# Reading the interface of a DUF1257 minibinder

The starting design is a 65-residue minibinder modelled against a DUF1257 domain-containing protein from Thermodesulfobacteriota. All structures and outcomes here come from computation, not experiment.

Starting binder: MIRIFVDDKGLLRKLIAEVMKALARAKEEGVRIRVESKDLTYLLAPLGNGRVRVRMYPTKDAPLN

Target: MSHVSHIQLKIYDLSAIKRACSRMGFRFMENQKTYIWYGKLVEPEKYPLPPGITEEELGHCDHAIQIPNARYEIGIIKRNGSYMLLCDFWDSKLKRAIGENGGLLKQAYGVEVIKEAVRKKRYSYNEKQVNSGIELTITL

Structure prediction before any mutation:
């Protein structure tokens, strides 16, 4: 069974999500207007649509993210001056790539927005992965 | 450790502004600072010599200290 769920993250910086895609090995598909999902709702009382999303809107987006070896795609949808993310978490390869609830994608986006802020201040930094986190050493 | 909670409703703009303020504060005051939102947590530790270490986690995975 599959259901469309949104990743609990609103995006205001498309350049940061593009860099997040690059660091994770995903492809950002600018102006791709559809995203691949299961294609029909199953057990909607168990697996309700995200608030504000109708069945007719499913599979439509403003941009998409393609994940190597995954069947389904992530839809990026403009809402009220920001973007929301939708995907069908029943694709196990997609779920593994972005984490349960999209946590790995959230982390990658959060890193890229901080790196941009640090660069704008003209600070230097060095980055490395530590356990389940990402570390920047910033010289001010 | 100074603990700051940010309610940004999923938009990282306010969270990033607080992290940048905390960066300067950690350097100047030599204090550790935790900046937390619902989804992301940043742990800042001064290292001396003008350097600050920032670690980023999904909040559910962030160390308590």
């Amino acid at each position: 069974m599959s259901h469309v769920s949104h990743i609990q993250l609103k995006i205001y910086d498309l350049s940061a999500i593009k860099r997040a895609c690059s660091r994770m090995g995903f492809r950002f598909m600018e102006n791709q207007k559809t995203y691949i999902w299961y294609g029909k709702l199953v057990e909607p009382e168990k697996y309700p649509l995200p608030p504000g999303i109708t069945e007719e809107e499913l599979g439509h987006c403003d941009h998409a993210i393609q994940i190597p070896n995954a069947r389904y795609e992530i839809g990026i949808i403009k809402r009220n001056g920001s973007y929301m993310l939708l995907c069908d978490f029943w694709d196990s390869k997609l779920k593994r790539a972005i984490g349960e609830n999209g946590g790995l994608l959230k982390q990658a986006y959060g890193v890229e927005v901080i790196k941009e802020a640090v660069r704008k201040k003209r600070y230097s930094y060095n980055e490395k992965q530590v356990n389940s986190g990402i570390e920047l050493t910033i010289t001010l | 450790m100074i603990r700051i909670f940010v309610d940004d409703k999923g938009l990282l703009r306010k969270l990033i502004a607080e992290v940048m303020k905390a960066l300067a504060r950690a350097k100047e005051e030599g204090v550790r600072i935790r900046v937390e939102s619902k989804d992301l947590t940043y742990l800042l530790a001064p290292l001396g010599n003008g350097r600050v270490r920032v670690r980023m986690y999904p909040t559910k995975d962030a160390p308590l200290n």

The binder's fourth strand pairs with a target strand, making backbone hydrogen bonds to target I134, L136 and I138. Its first helix covers a hydrophobic surface running from target Y109 through I114 to L140. A loop before that helix meets target K10.

Each mutant alters the binder and is compared with the running best, initially the starting design.

## 1. Positions 16 and 27

In the binder's helix, I16 touches target V113 and I114, and K27 touches target L140. What verdict would you give I to L at position 16 with K to N at position 27?

Favourable: predicted binding goes up, and this becomes the running best. Both residues keep their partners. Leucine may suit the helix better than β-branched isoleucine, but neither mutation is tested alone.

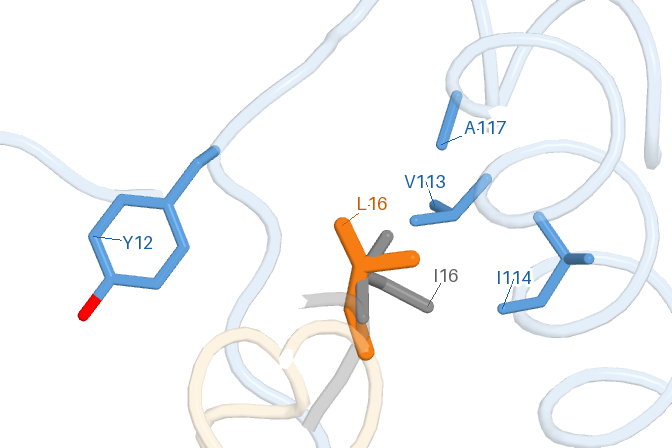
I to L at position 16 near target V113 and I114, with the old side chain gray, the new one orange and target residues blue. Dashes in these pictures mark polar contacts in a single prediction; only those that persist from model to model count as bonds in the text.

## 2. Positions 11, 13 and 51

Binder L11 touches target K10 and Y12, while R13 meets target Y12 and R51 meets target T139. Will L to I at position 11, R to L at position 13 and R to E at position 51 let the binder engage more strongly?

No, about as strongly in the prediction, so the running best stays. I11 loses target K10, while L13 and E51 keep their neighbours. Neither arginine's charge appears essential in this combination.

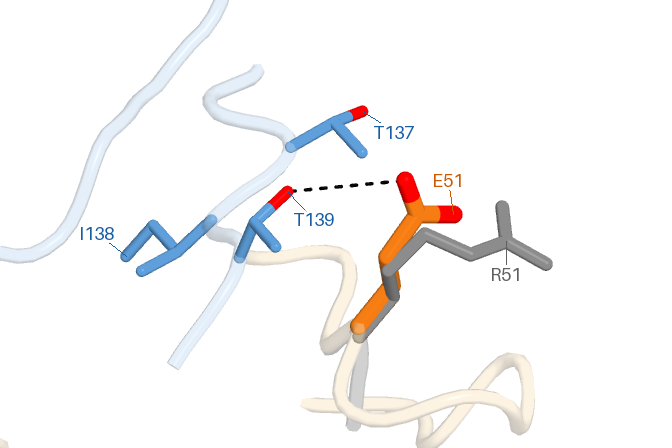
R to E at position 51, with target T137, I138 and T139.

## 3. Position 11

The binder's loop still has L11 against target K10 and Y12. Would you regret ordering L to I at position 11 alone?

Not really: predicted binding is unchanged, and leucine stays. I11 touches only target Y12, suggesting that leucine's other contact adds little.

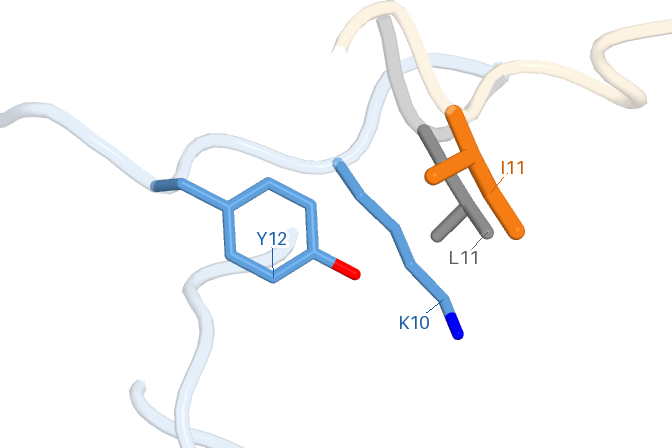
L to I at position 11, beside target K10 and Y12.

## 4. Positions 53 and 55

Binder strand residues R53 and R55 lie against target E135. R55 forms a salt bridge with it and also touches target V130. What's the verdict on R to Y at both positions 53 and 55?

Unfavourable, with far weaker predicted binding, so both are dropped. Y53 touches target E135 and T137, and Y55 hydrogen-bonds to that glutamate. Removing both positive charges beside an acid may be the cost, though the bulky rings could also matter.

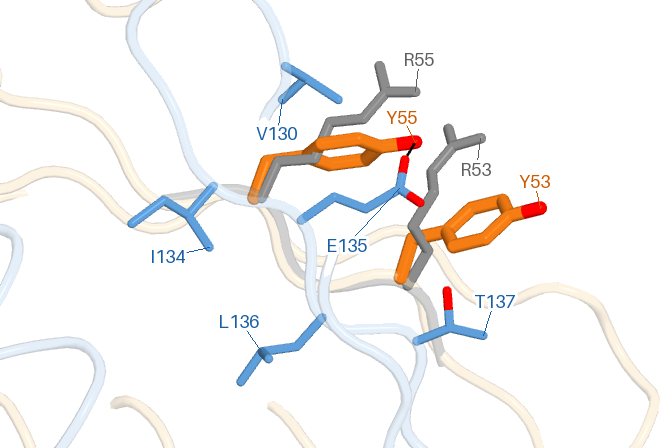
R to Y at positions 53 and 55, with target V130, E135 and T137.

## 5. Position 10

Binder loop residue G10 shares a backbone hydrogen bond with target K10. What verdict would you give G to A at position 10?

Neutral: computed binding is flat, and glycine stays. Alanine keeps the bond and adds a contact with target Q8 that is apparently worth little.

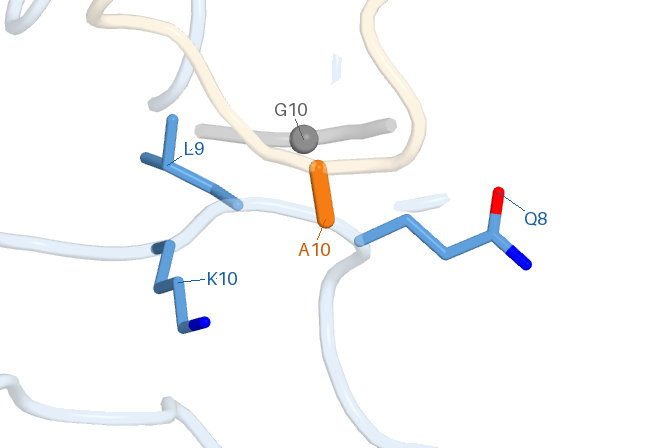
G to A at position 10, beside target Q8, L9 and K10.

## 6. Position 61

D61, in the binder's last loop, rests against target S132. Will D to L at position 61 strengthen the binder's hold?

No, the predicted hold is about the same, and aspartate stays. Leucine meets the same serine, a small polar partner that probably offers little hydrophobic surface to bury.

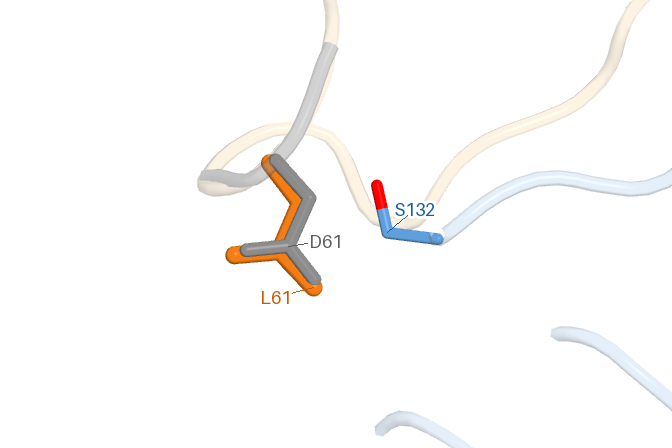
D to L at position 61, next to target S132.

## 7. Positions 10, 23 and 39

Binder G10 bonds to target K10, helix residue L23 nestles among target Y123, I138 and L140, and loop residue D39 forms a salt bridge with target K106. Would you regret ordering G to S at position 10, L to F at position 23 and D to L at position 39?

Probably: predicted binding gets worse, and the mutant is dropped. S10 only grazes target K10, and the salt bridge disappears. F23 keeps its neighbours, but binder M20 loses target V118 and binder V52 loses target L140. The ring may wedge the surfaces apart, although any of the three mutations could contribute.

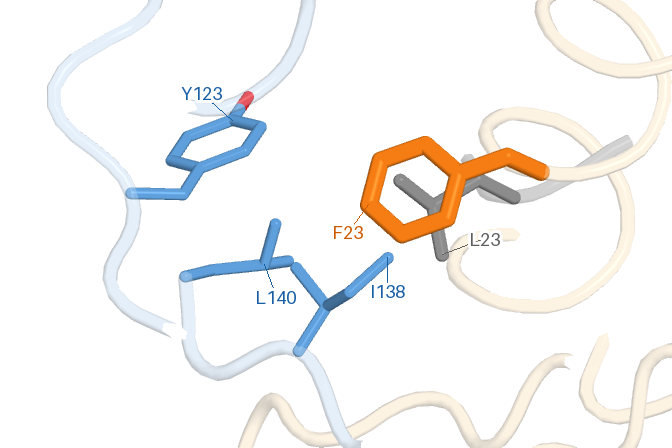
L to F at position 23, among target Y123, I138 and L140.

## 8. Position 11

Binder L11 lies against target K10 and Y12. What's the verdict on L to V at position 11?

Neutral. Modelled binding is unchanged, as is the running best. Like isoleucine, valine touches only target Y12, so hydrophobic bulk seems unimportant here.

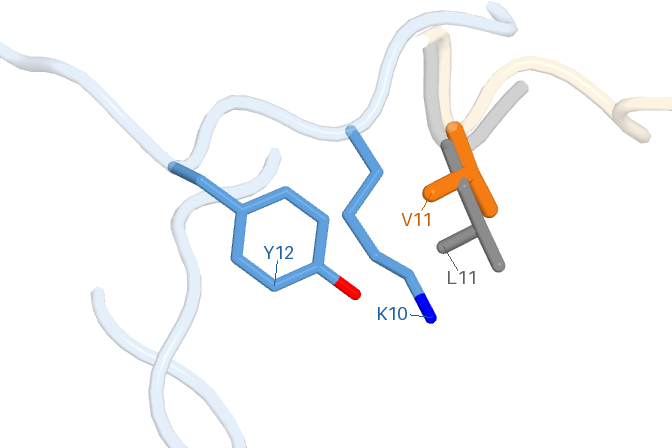
L to V at position 11, beside target K10 and Y12.

## 9. Position 11

Binder L11 again starts with target K10 and Y12 as partners. How would you judge L to D at position 11?

Favourably: predicted binding goes up, and D11 joins the running best. It touches target K10, so attraction between opposite charges is a plausible reason, though no salt bridge is seen.

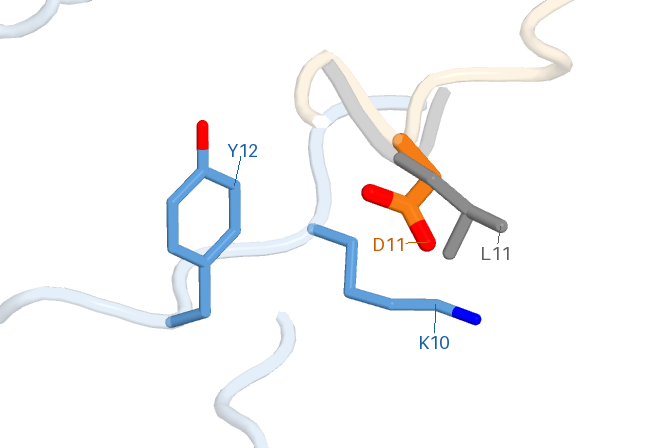
L to D at position 11, beside target K10 and Y12.

## 10. Position 23

Binder L23 sits among target Y123, I138 and L140. Will L to Y at position 23 let the binder engage more strongly?

No, far less strongly by prediction, so leucine stays. Tyrosine and binder V52 both lack contact with target L140, while binder M20 shifts from target V118 to K121. The large, polar-tipped ring probably disrupts the surrounding fit.

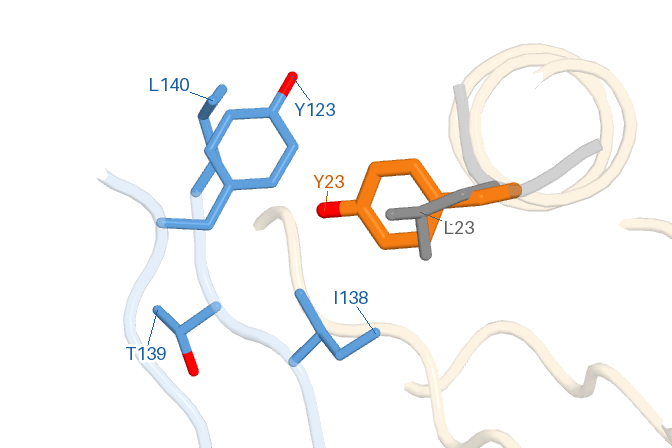
L to Y at position 23, with target Y123, I138 and L140.

## 11. Positions 42 and 51

Y42, on the binder's third strand, touches target I114, and binder R51 touches target T139. Would you regret ordering Y to N at position 42 with R to S at position 51?

Very probably: predicted binding gets far worse, and the pair is dropped. The mutant cannot be placed reliably on the target, so its contacts are unknown. Losing the aromatic cover over target I114 is a plausible but unconfirmed cause.

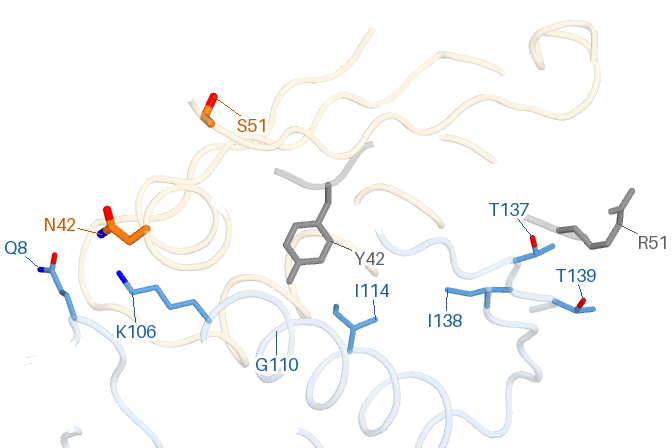
Y to N at position 42 and R to S at position 51, laid onto the earlier design's pose near target I114 and T139.

## 12. Positions 13, 16 and 47

Binder R13 touches target Y12, L16 touches target V113 and I114, and strand residue L47 brushes target T137. What's the verdict on R to L at position 13, L to W at position 16 and L to N at position 47?

Unfavourable, with weaker predicted binding, and none is kept. L13 and N47 retain their neighbours, W16 additionally reaches target Y109 and G110, and binder R51 gains target T137. These contacts do not explain the decline, though tryptophan may crowd the target helix.

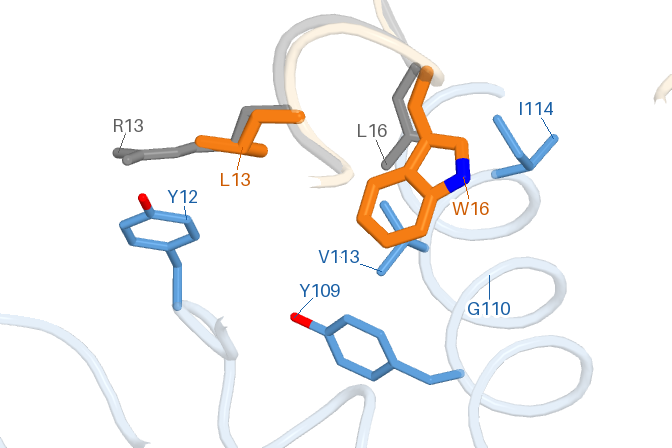
L to W at position 16 and R to L at position 13, with target Y12, Y109, G110, V113 and I114.

## 13. Positions 23, 55 and 61

Binder L23 meets target Y123, I138 and L140, R55 pairs with target E135, and D61 touches target S132. What verdict would you give L to Y at position 23, R to K at position 55 and D to S at position 61?

Unfavourable: computed binding falls steeply, and the running best stands. Y23 hydrogen-bonds to the backbone of target I138 but loses target Y123. K55 makes no salt bridge, S61 makes little contact, and binder V19 and M20 lose target I114 and A117, respectively. Tyrosine is the likeliest cause, given its effect alone.

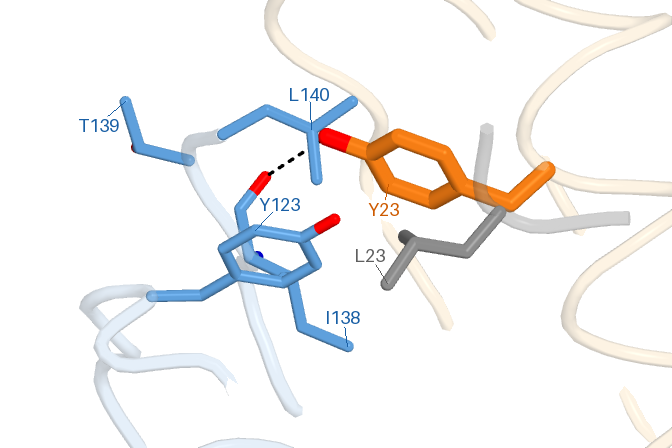
L to Y at position 23, near target Y123, I138, T139 and L140.

## 14. Positions 10 and 58

Binder G10 bonds to target K10, and P58, on the fourth strand, touches target Q107. Will G to A at position 10 with P to L at position 58 tighten binding?

No, predicted binding is about the same, and neither is kept. A10 adds target Q8 and L58 moves to target G103, but binder D11 and D61 lose their contacts. Gains and losses may cancel.

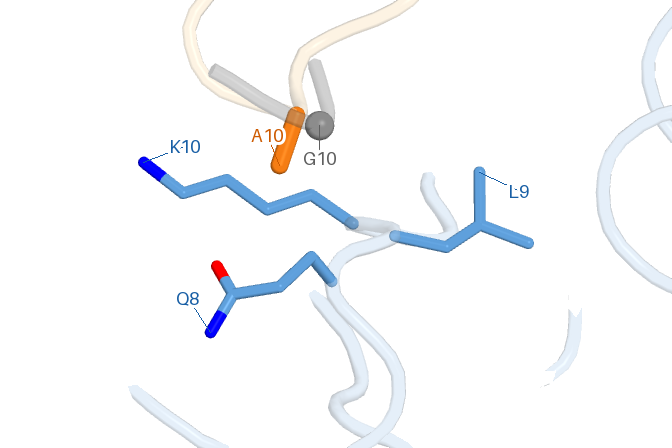
G to A at position 10, with target Q8, L9 and K10.

## 15. Positions 23, 24 and 55

Binder L23 contacts target Y123, I138 and L140, A24 skims target L140, and R55 pairs with target E135. Would you regret ordering L to Q at position 23, A to L at position 24 and R to E at position 55?

Probably: modelled binding gets worse, so all are dropped. Q23 retains only target L140, L24 adds little, and E55 puts negative charge beside target E135. Both poorer packing and repulsion could contribute.

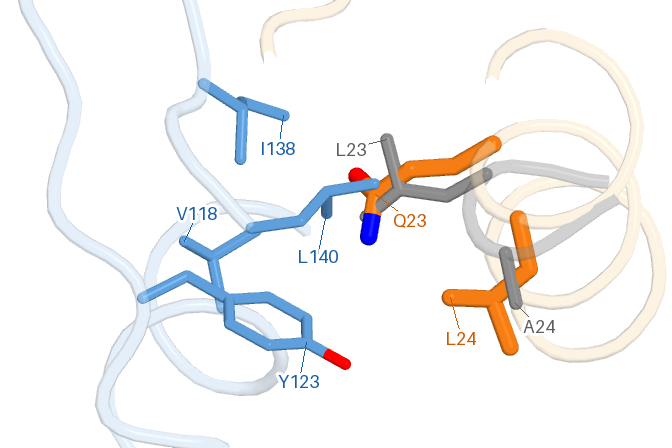
L to Q at position 23 and A to L at position 24, with target V118, Y123, I138 and L140.

## 16. Positions 10 and 23

Binder G10 bonds to target K10, and L23 lies among target Y123, I138 and L140. What's the verdict on G to S at position 10 with L to K at position 23?

Unfavourable, with far weaker predicted binding, and neither is kept. S10 adds a hydrogen bond to the backbone of target Q8. K23 loses target Y123, and binder D11, M20 and V52 each lose a contact. A charge in this hydrophobic patch is the likelier problem, though it is not tested alone.

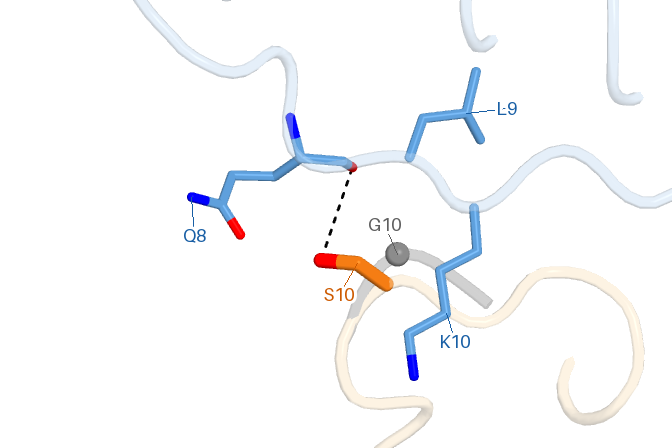
G to S at position 10, beside target Q8, L9 and K10.

## 17. Positions 16, 56 and 58

Binder L16 touches target V113 and I114, strand residue M56 touches target V111 and bonds to target I134, and P58 meets target Q107. How would you judge L to H at position 16, M to A at position 56 and P to L at position 58?

Favourably: predicted binding goes up, and all three enter the running best. H16 adds target G110. A56 keeps the strand bond, and its backbone gains a hydrogen bond to target Q107. L58 spans target G103, L104 and Q107. The smaller alanine may let the strand settle closer, since L58 reaches less of this helix in mutant 14.

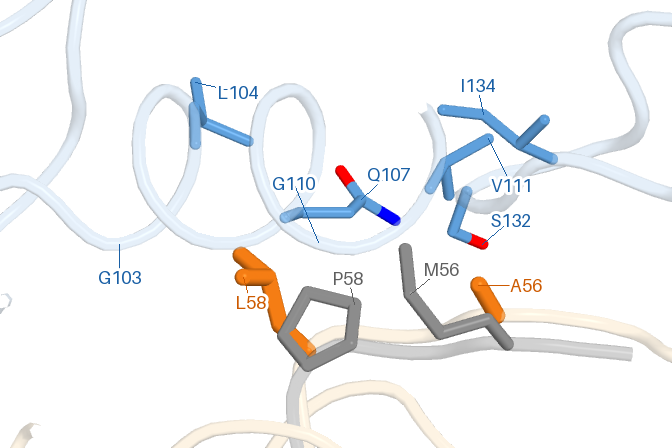
M to A at position 56 and P to L at position 58, with target G103, L104, Q107, V111 and I134.

## 18. Position 16

Binder H16 now touches target G110, V113 and I114. Will H to L at position 16 let the binder engage more strongly?

No, about as strongly by prediction, so histidine stays. Leucine reaches the same three residues, though binder V54 loses its packing against target I138. This suggests that the previous gain comes mainly from position 56, position 58 or both.

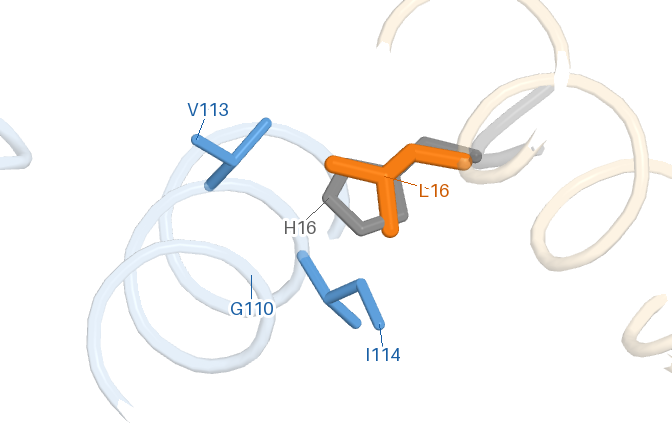
H to L at position 16, against target G110, V113 and I114.

## 19. Position 55

Binder R55 forms a salt bridge with target E135. Would you regret ordering R to M at position 55?

Not really: expected binding is unchanged, and arginine stays. Methionine still touches target E135, while binder R53 takes over the salt bridge, which probably compensates.

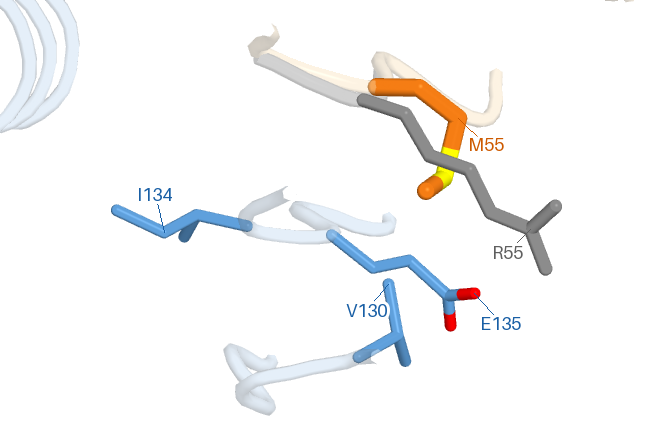
R to M at position 55, with target V130, I134 and E135.

## What this target wants

The overall best is mutant 17: MIRIFVDDKGDLRKLHAEVMKALARANEEGVRIRVESKDLTYLLAPLGNGRVRVRAYLTKDAPLN

It carries D11, H16, N27, A56 and L58. Its interface is confidently modelled, and its predicted binding is far better than that of the starting design.

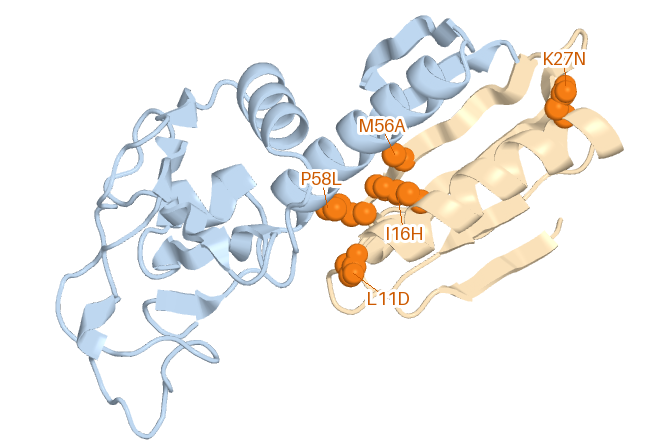
The final complex, with the target pale blue, the binder pale orange and side chains that differ from the start as orange spheres.

The predictions favour a binder strand paired to the target through V52, V54 and A56, beside a helix that covers the hydrophobic surface with L12, V19, M20 and L23. Leucine looks best at position 23, since every mutant with an aromatic, polar or charged replacement fares worse. Position 16 accepts leucine or histidine.

Around this core, the predictions favour aspartate at position 11 near target K10, a small residue at 56 together with leucine at 58, and at least one arginine at 53 or 55 facing target E135. Hydrophobic swaps at positions 11 and 61 offer little. Judging only from combined mutations, they also caution against tryptophan at 16, an acid at 55, and losing either the Y42 ring or the salt bridge from D39 to target K106.